# Side-chain replacements in a minibinder against ArsD

The target was the arsenical resistance operon trans-acting repressor ArsD from Lactobacillales.

Target sequence: MINIIYYIKENDLPVFRSNEFEAFKVIHDKEYQKNYKLLKEIEFETIVQYVSEDNKNIKNKNVKVLLECNLDLLPIVTINEKIVCKKRILSLEELSELLDIGFSIQEDNL

Starting binder sequence: GPGSRRALVVYVKAKIADNLTLKYQQGPIYPMVEVDLNGEKTRQYFKPEDSTEAAKLFARLRKELTAIVKALQ

Predicted starting complex, target first:
């Protein structure tokens, strides 16, 4: 089981207008995760935890310590409780290597 | 219909032999399963609500084609 947690500063979603965020939205879908198990015989799950100055209830001690003084380190990504990203989310290449998937971009005129 | 702008396609590939690859594609519109044999691509498209049936087809083809390739060795 691969556990992927995105720690995102509350109200920062508009700044993630990127292919990396679009890719995360696809893999965060529960129907996709169900189908992925059929495709790859490996399970993964995704969690988004929103963080603000008023809501820092974080179970991961390493993430909690990092964020005690500085929310500017968000977004943070963990894989199986290990921090792999600070001030960014996973790239398409990182997601591809982690999940053995590919990405391409299509235009409207398809 | 399709999205109004740029859309991201996510796919999974399984290489069964040097000349035989399977592909499952999801997004933006229709799930698709492709068999690529010696560069000749055969595709089946599914309705969005049938994505699980597409994934099941991929899994079945991977199992059956792997068994055939192994038997030819």
């Amino acid at each position: 089981m691969i556990n992927i947690i995105y720690y995102i500063k509350e109200n920062d979603l508009p700044v993630f207008r990127s292919n990396e965020f679009e890719a995360f939205k696809v893999i965060h879908d529960k129907e996709y995760q169900k189908n992925y198990k059929l495709l790859k015989e490996i399970e993964f799950e995704t969690i988004v935890q929103y963080v603000s100055e008023d809501n820092k209830n974080i179970k991961n001690k390493n993430v909690k310590v990092l964020l005690e003084c500085n929310l500017d380190l968000l977004p943070i990504v963990t894989i199986n409780e290990k921090i792999v990203c600070k001030k960014r989310i996973l790239s398409l290449e990182e997601l591809s290597e982690l999940l053995d998937i590919g990405f391409s971009i299509q235009e409207d005129n398809l | 219909g399709p999205g109004s702008r740029r859309a991201l396609v996510v796919y999974v590939k399984a290489k069964i032999a040097d000349n035989l690859t399977l592909k499952y594609q999801q997004g933006p519109i229709y799930p698709m399963v492709e068999v690529d044999l010696n560069g000749e691509k055969t595709r089946q498209y599914f309705k969005p609500e049938d994505s699980t049936e597409a994934a099941k087809l991929f899994a079945r083809l991977r199992k059956e084609l792997t068994a055939i390739v192994k038997a030819l060795q």

All structures were computed, and all outcomes are predictions from the modelled interface rather than measurements.

## Leu8Lys and Val10Leu

Each mutant was built on and compared with the reference, the best design so far, initially the starting binder. In the binder's first strand, Leu8 contacted target Glu22, Ala23 and Phe103, and Val10 contacted target Val26, Tyr32, Ile101 and Phe103. Predicted binding was reduced. Leu10 added target Ile27, whereas Lys8 kept only Phe103, suggesting that a charged side chain suited this largely nonpolar patch poorly.

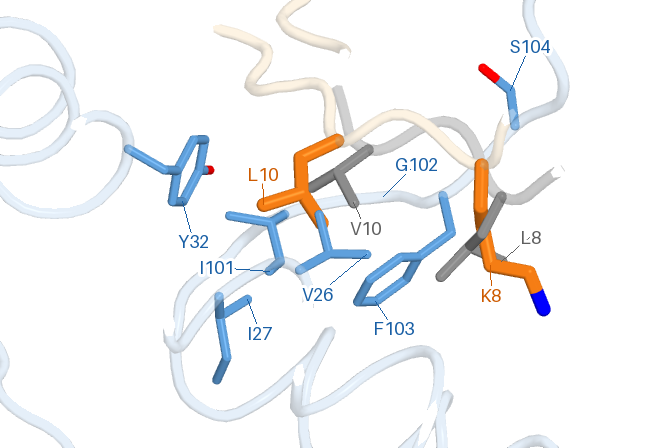
Leu8Lys and Val10Leu near target Val26, Tyr32 and Phe103, with old side chains gray, new ones orange and target residues blue. Throughout, dashed lines are the polar contacts of just the one model drawn; the text counts only contacts that most of the models share.

## Ser4Asn and Val10Met

Ser4, in the binder's N-terminal loop, grazed target Asp108, while Val10 lay against the target's nonpolar patch. The pair was predicted to be neutral. Asn4 hydrogen-bonded to target Asn109, and Met10 retained only Tyr32 and Ile101, so gains and losses may have cancelled.

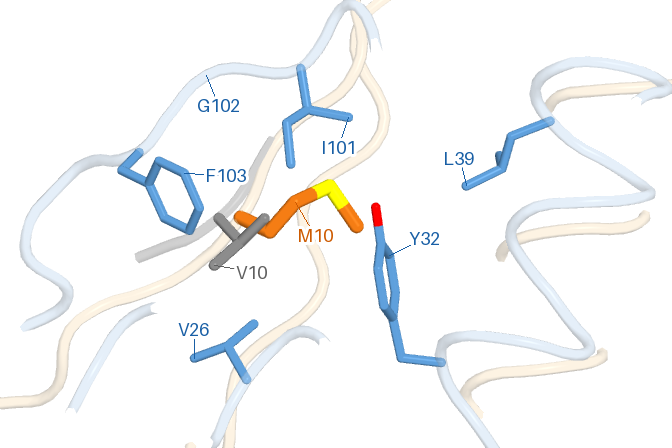
Val10Met with target Val26, Tyr32, Ile101 and Phe103.

## Tyr24Leu and Thr52Asp

Tyr24, in the binder's second strand, rested against target Leu39, and Thr52, in its helix, hydrogen-bonded to target Glu31 and Asn35. This mutant was far inferior by the score and could not be placed reliably on the target. Repulsion between Asp52 and Glu31 was a plausible cause, as was losing the tyrosine ring.

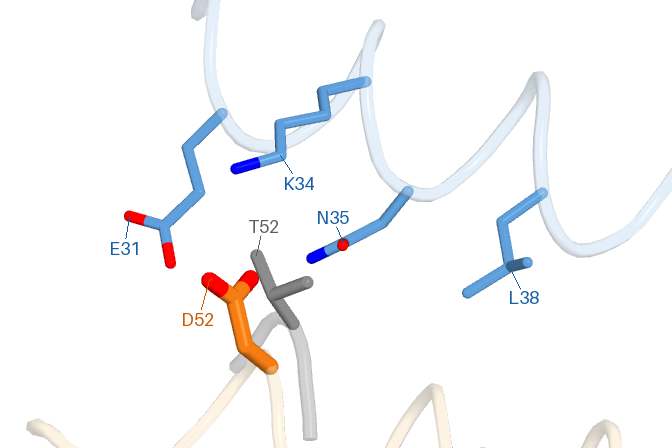
Thr52Asp with target Glu31, Lys34, Asn35 and Leu38.

## Tyr24Trp and Phe58Asn

Binder Tyr24 and the helix residue Phe58 both contacted target Leu39. Replacing them was computed to be strongly unfavorable, leaving the binding mode uncertain. Polar Asn58 may have covered the leucine poorly, or the larger Trp24 may have crowded it.

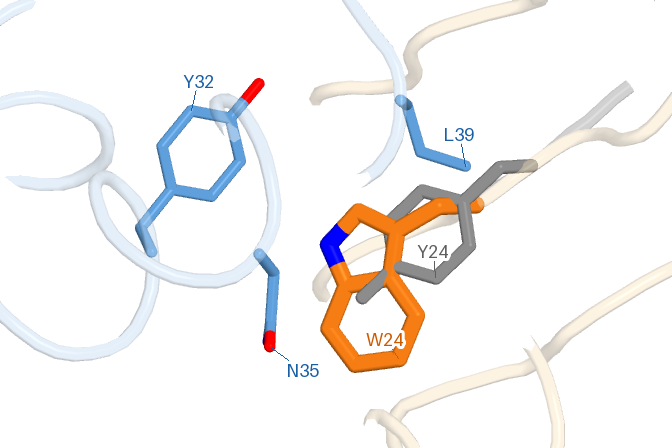
Tyr24Trp with target Tyr32, Asn35 and Leu39.

## Tyr11Asp and Phe58Met

Binder Tyr11 paired through its backbone with target Gly102 and lay against Gly102 and Phe103; Phe58 met target Leu39. The modelled interaction became weaker. Met58 still reached Leu39, and Asp11 kept the pairing and hydrogen-bonded to target Ser104, but lost Phe103. New polar contacts, including some from binder Gln25, apparently did not make up for the missing rings.

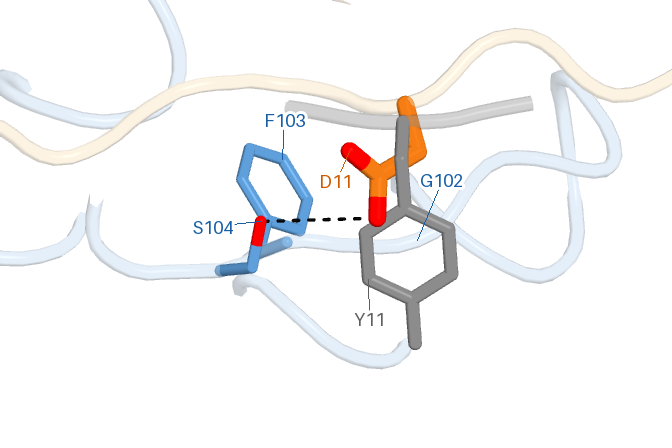
Tyr11Asp with target Gly102, Phe103 and Ser104.

## Val10Pro and Phe58Tyr

Binder Val10 sat among target Val26, Tyr32, Ile101 and Phe103, and Phe58 adjoined target Leu39. Predicted binding improved, and this mutant became the reference. Pro10 contacted only Val26 and Tyr32, while Tyr58 preserved an aromatic ring against Leu39. Binder Leu8 gained target Val26 and Leu92, and binder Arg5 added contact with target Asp108. Proline may have settled the strand into a better fit, although neither replacement was tested alone.

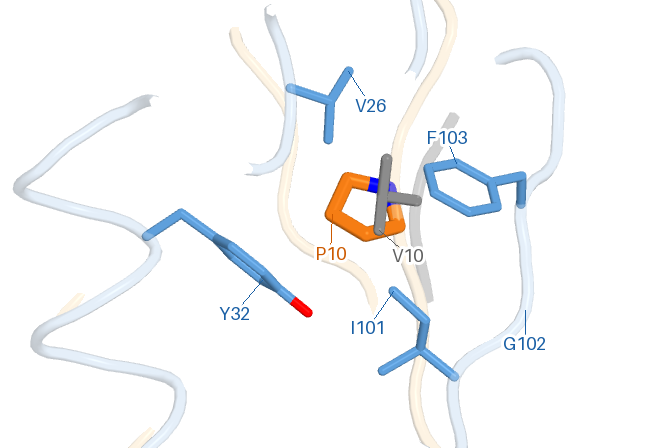
Val10Pro with target Val26, Tyr32, Ile101 and Phe103.

## Val9His and Gln26His

Binder Val9 made a backbone pairing with target Ser104 and touched Gln106. Gln26, in the binder's second strand, lay against target Tyr32 and hydrogen-bonded to Asn35. The double replacement was predicted to be deleterious. His9 lost the Gln106 contact, His26 lost the Asn35 bond, and binder Ile29 lost its contacts with target Gln106 and Glu107. The rigid rings probably fitted less well than the original side chains.

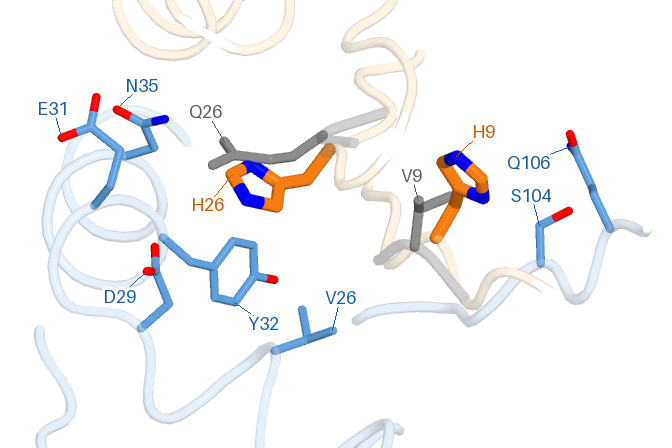
Val9His and Gln26His with target Tyr32, Asn35, Ser104 and Gln106.

## Ser4Lys and Lys13Leu

Binder Ser4 brushed target Asp108 and Asn109, and Lys13, in the first strand, had no persistent partner. Predicted binding was essentially unchanged. Lys4 leaned on Asn109 and Leu13 only skimmed target Lys40, consistent with both positions being peripheral.

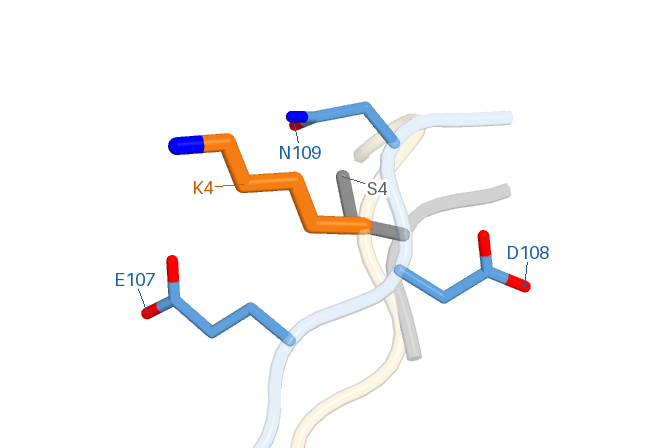
Ser4Lys with target Glu107, Asp108 and Asn109.

## Pro10Lys and Tyr11Lys

Binder Pro10 contacted target Val26 and Tyr32, while Tyr11 extended over target Gly102, Phe103 and Ser104. The modelled interaction became much weaker. Lys10 kept both partners, but Lys11 retained only Gly102, and the binder's neighboring Leu8 and Val12 lost nonpolar contacts. Charge beside a hydrophobic surface, together with loss of the ring, was the likely cost.

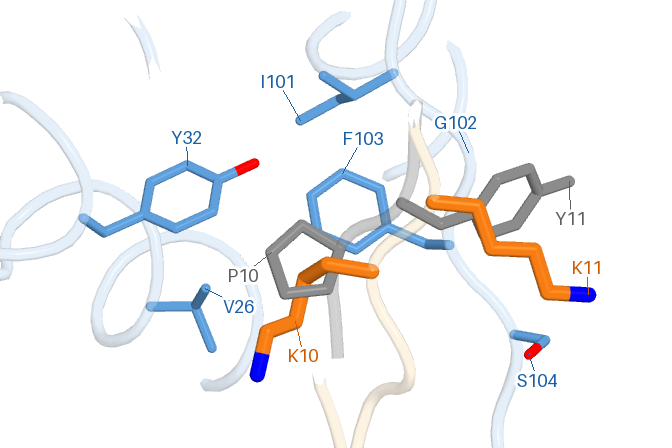
Pro10Lys and Tyr11Lys with target Val26, Tyr32 and Gly102 to Ser104.

## Ser4Lys and Arg62Lys

Ser4 lay loosely beside target Asp108 and Asn109. Arg62, in the binder's helix, hydrogen-bonded to the backbone of target Leu39 and formed a salt bridge with Glu41. The mutant scored about level with the reference. Lys4 remained marginal and Lys62 made neither of the arginine's bonds, suggesting that those bonds were dispensable.

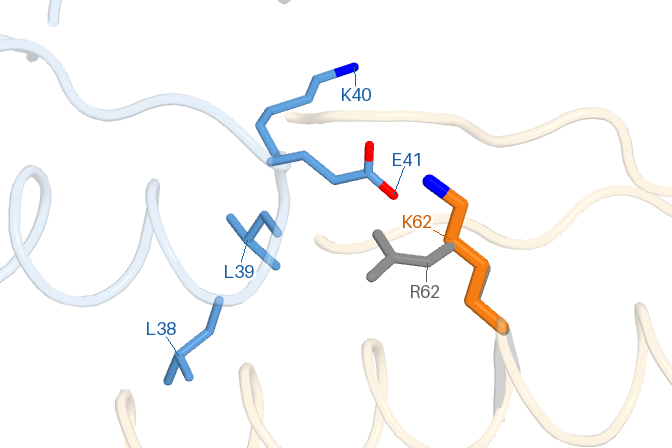
Arg62Lys with target Leu38, Leu39, Lys40 and Glu41.

## Ser4Lys and Thr66Ile

Binder Ser4 had only glancing contacts with target Asp108 and Asn109, and Thr66, in the helix, had no lasting ones. The computed effect was neutral. Ile66 also stayed off the interface. Lys4 formed a salt bridge with target Glu107, but binder Arg62 lost its bonds to target Leu39 and Glu41, possibly an even exchange.

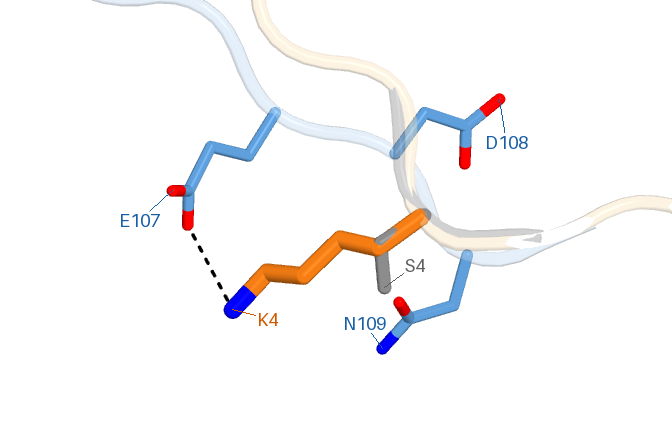
Ser4Lys beside target Glu107 to Asn109.

## Pro2Leu and Ser4Lys

In the binder's N-terminal loop, Pro2 had no regular target partner, and Ser4 skirted target Asp108 and Asn109. The modelled interaction held steady. Leu2 found no partner and Lys4 rested against Asn109, as might be expected of a mostly exposed terminus.

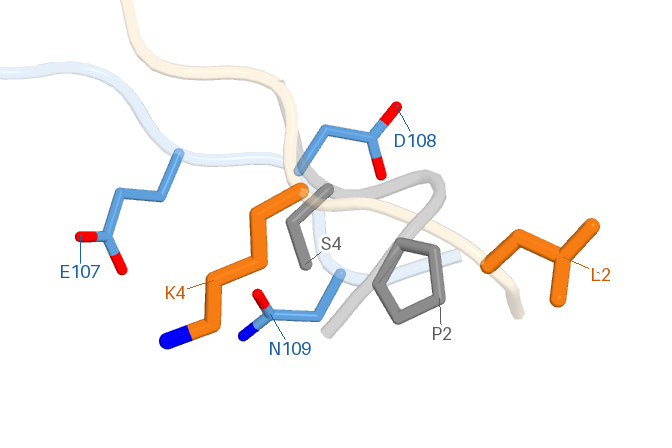
Pro2Leu and Ser4Lys with target Glu107, Asp108 and Asn109.

## Ser4Lys and Pro31Thr

Binder Ser4 lightly touched target Asp108 and Asn109, whereas Pro31, in the third strand, made no sustained target contact. This mutant was superior by the score and became the reference. Lys4 formed a salt bridge with target Glu107, and Thr31 remained off the interface. Binder Gln25 gained a hydrogen bond to target Gln106, and Leu8 traded target Glu22 and Leu92 for Ile105.

Ser4Lys had appeared only in neutral mutants before, once with the same salt bridge. Thr31 may therefore have helped indirectly, perhaps by letting the binder's sheet adjust, but the contacts did not establish this.

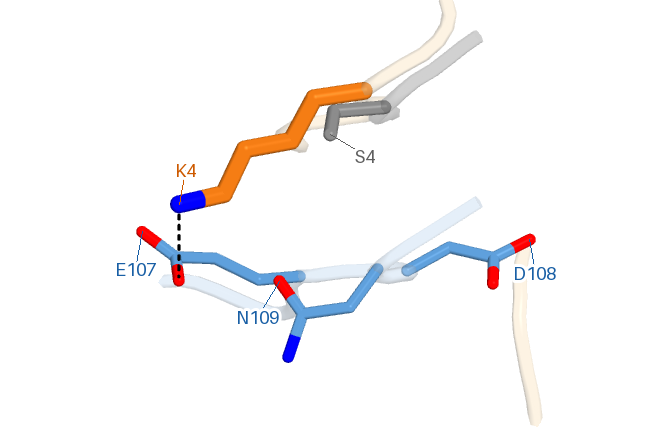
Ser4Lys alongside target Glu107, Asp108 and Asn109.

## Ala7Gly and Ala55Tyr

Binder Ala7 was backbone-paired with target Gln106, and Ala55, in the helix, sat against target Asn35 and Leu38. Predicted binding was greatly reduced. Tyr55 contacted target Leu38 and Leu39, but Gly7 lost its pairing, and binder Arg5 lost its hold on target Asp108. Flexible glycine may have frayed the strand, or bulky tyrosine may have displaced the binder.

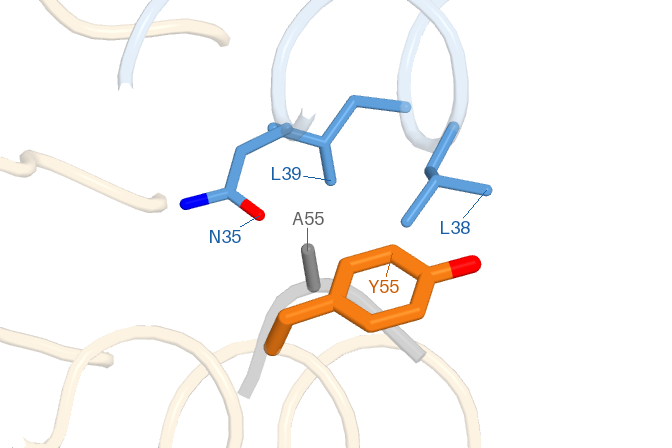
Ala55Tyr with target Asn35, Leu38 and Leu39.

## Arg5Leu and Arg62Glu

Binder Arg5 made backbone hydrogen bonding and a salt bridge with target Asp108, while Arg62 bonded to target Leu39 and Glu41. The pair was predicted to be highly deleterious, and no dependable complex emerged. Losing the Arg62 bonds had been tolerated earlier, so repulsion between Glu62 and Glu41, or removal of the positive charge at position 5, seemed likelier causes.

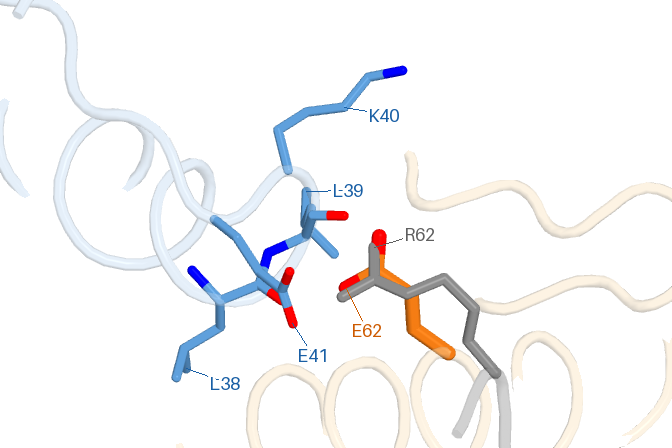
Arg62Glu, overlaid on the reference pose, with target Leu38 to Glu41.

## Leu8Trp and Ala59Ile

Binder Leu8 nestled among target Ala23, Val26, Phe103 and Ile105, and Ala59, in the helix, just reached target Leu38. The change was computed to be unfavorable. Trp8 exchanged Ala23 and Val26 for target Leu92 and Ser104. Ile59 contacted target Leu38 and Leu39, while binder Ala55 lost Leu38. The added bulk probably disturbed the existing fit at one or both sites.

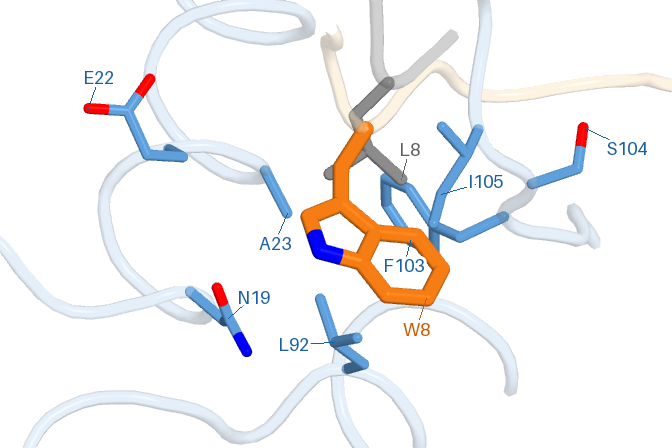
Leu8Trp with target Ala23, Leu92, Phe103, Ser104 and Ile105.

## Gly3Phe and Tyr11Phe

Gly3, in the binder's N-terminal loop, brushed target Asp108 and Leu110, and Tyr11 covered target Gly102 to Ser104. Predicted binding showed no clear change. Phe3 found no stable partner, while Phe11 preserved the tyrosine's contacts, implying that the ring mattered more than its hydroxyl.

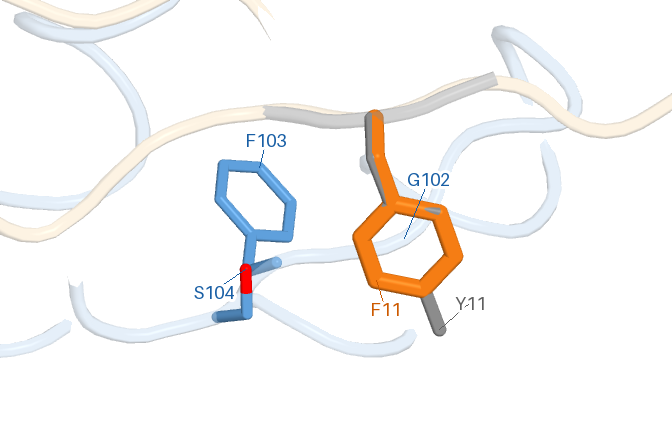
Tyr11Phe with target Gly102, Phe103 and Ser104.

## Arg5Lys and Tyr30His

Binder Arg5 engaged target Asp108 through both backbone and side chain. The loop residue Tyr30 lay against target Gln106 and made a backbone hydrogen bond to it. These replacements were predicted to be neutral. His30 kept both interactions, and Lys5 kept only the backbone pairing, so the Asp108 salt bridge appeared nonessential.

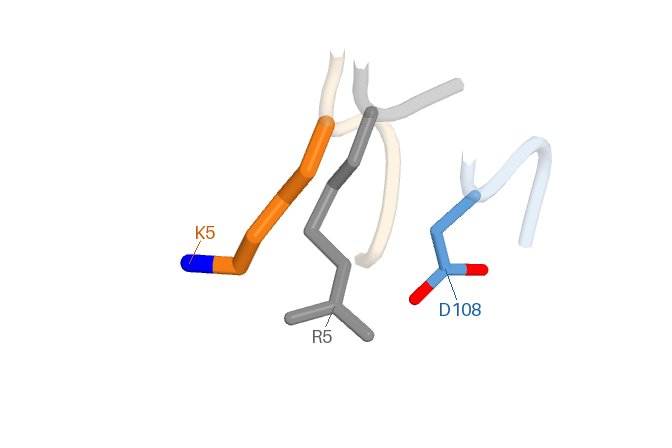
Arg5Lys with target Asp108.

## Lys4Ser and Gln25Glu

Binder Lys4 formed a salt bridge with target Glu107, and Gln25, in the second strand, hydrogen-bonded to target Ser104 and Gln106. The modelled interaction was about as strong as before. Glu25 retained both bonds, while Ser4 gave up the salt bridge, again suggesting that Lys4 contributed little.

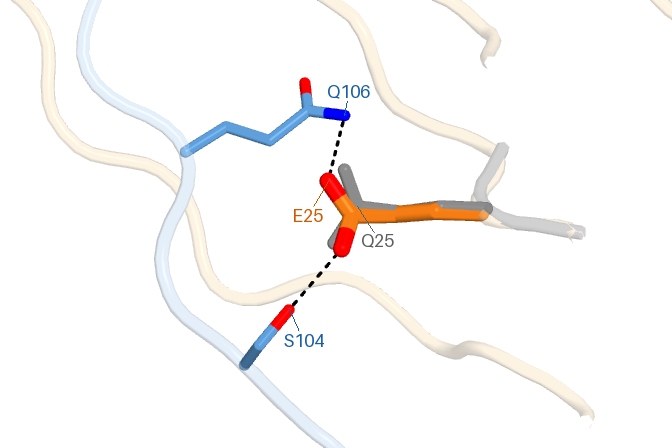
Gln25Glu with target Ser104 and Gln106.

## The final design and the target's preferences

The best design carried Ser4Lys, Val10Pro, Pro31Thr and Phe58Tyr. It was far superior to the starting binder by the score, and its interface was predicted with confidence.

Final binder sequence: GPGKRRALVPYVKAKIADNLTLKYQQGPIYTMVEVDLNGEKTRQYFKPEDSTEAAKLYARLRKELTAIVKALQ

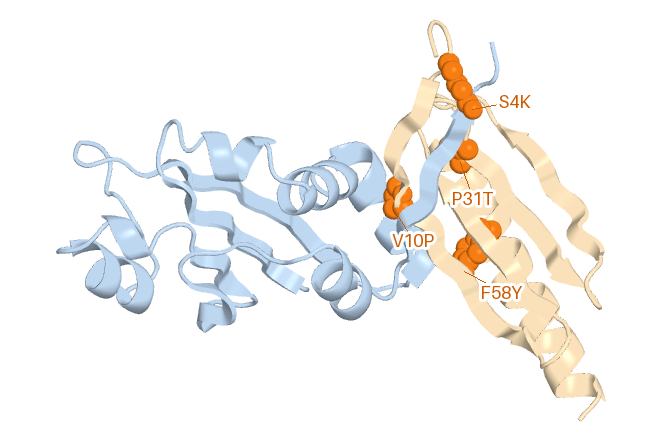
The final complex, with the target pale blue, the binder pale orange and side chains differing from the start as orange spheres.

The predictions favor a binder that extends the target's sheet, pairing binder positions 5, 7, 9 and 11 with target Asp108, Gln106, Ser104 and Gly102. Along that strand they favor leucine at 8 and compact proline at 10, facing the nonpolar surface around target Val26, with valine at 9 and an aromatic ring at 11. Binder Gln25, Ile29 and Tyr30 support the pairing around target Gln106. Threonine at 31 accompanied a predicted gain without touching the target.

Against the target's helix, the models favor aromatic residues at binder positions 24 and 58 beside Leu39, as tyrosine provided at both, and small residues at 55 and 59. Uncharged hydrogen-bonding side chains at 26, 51 and 52 suit target Asn35. Positive residues at 5 and 62 complement the target's acidic edges, although individual salt bridges appeared expendable.

Because replacements came in pairs, the cautions are inferences. The predictions disfavor charge at binder positions 8, 10 and 11, glycine in the paired strand, extra bulk at 8, 24, 55 or 59, and acidic residues at 52 or 62, facing target Glu31 and Glu41.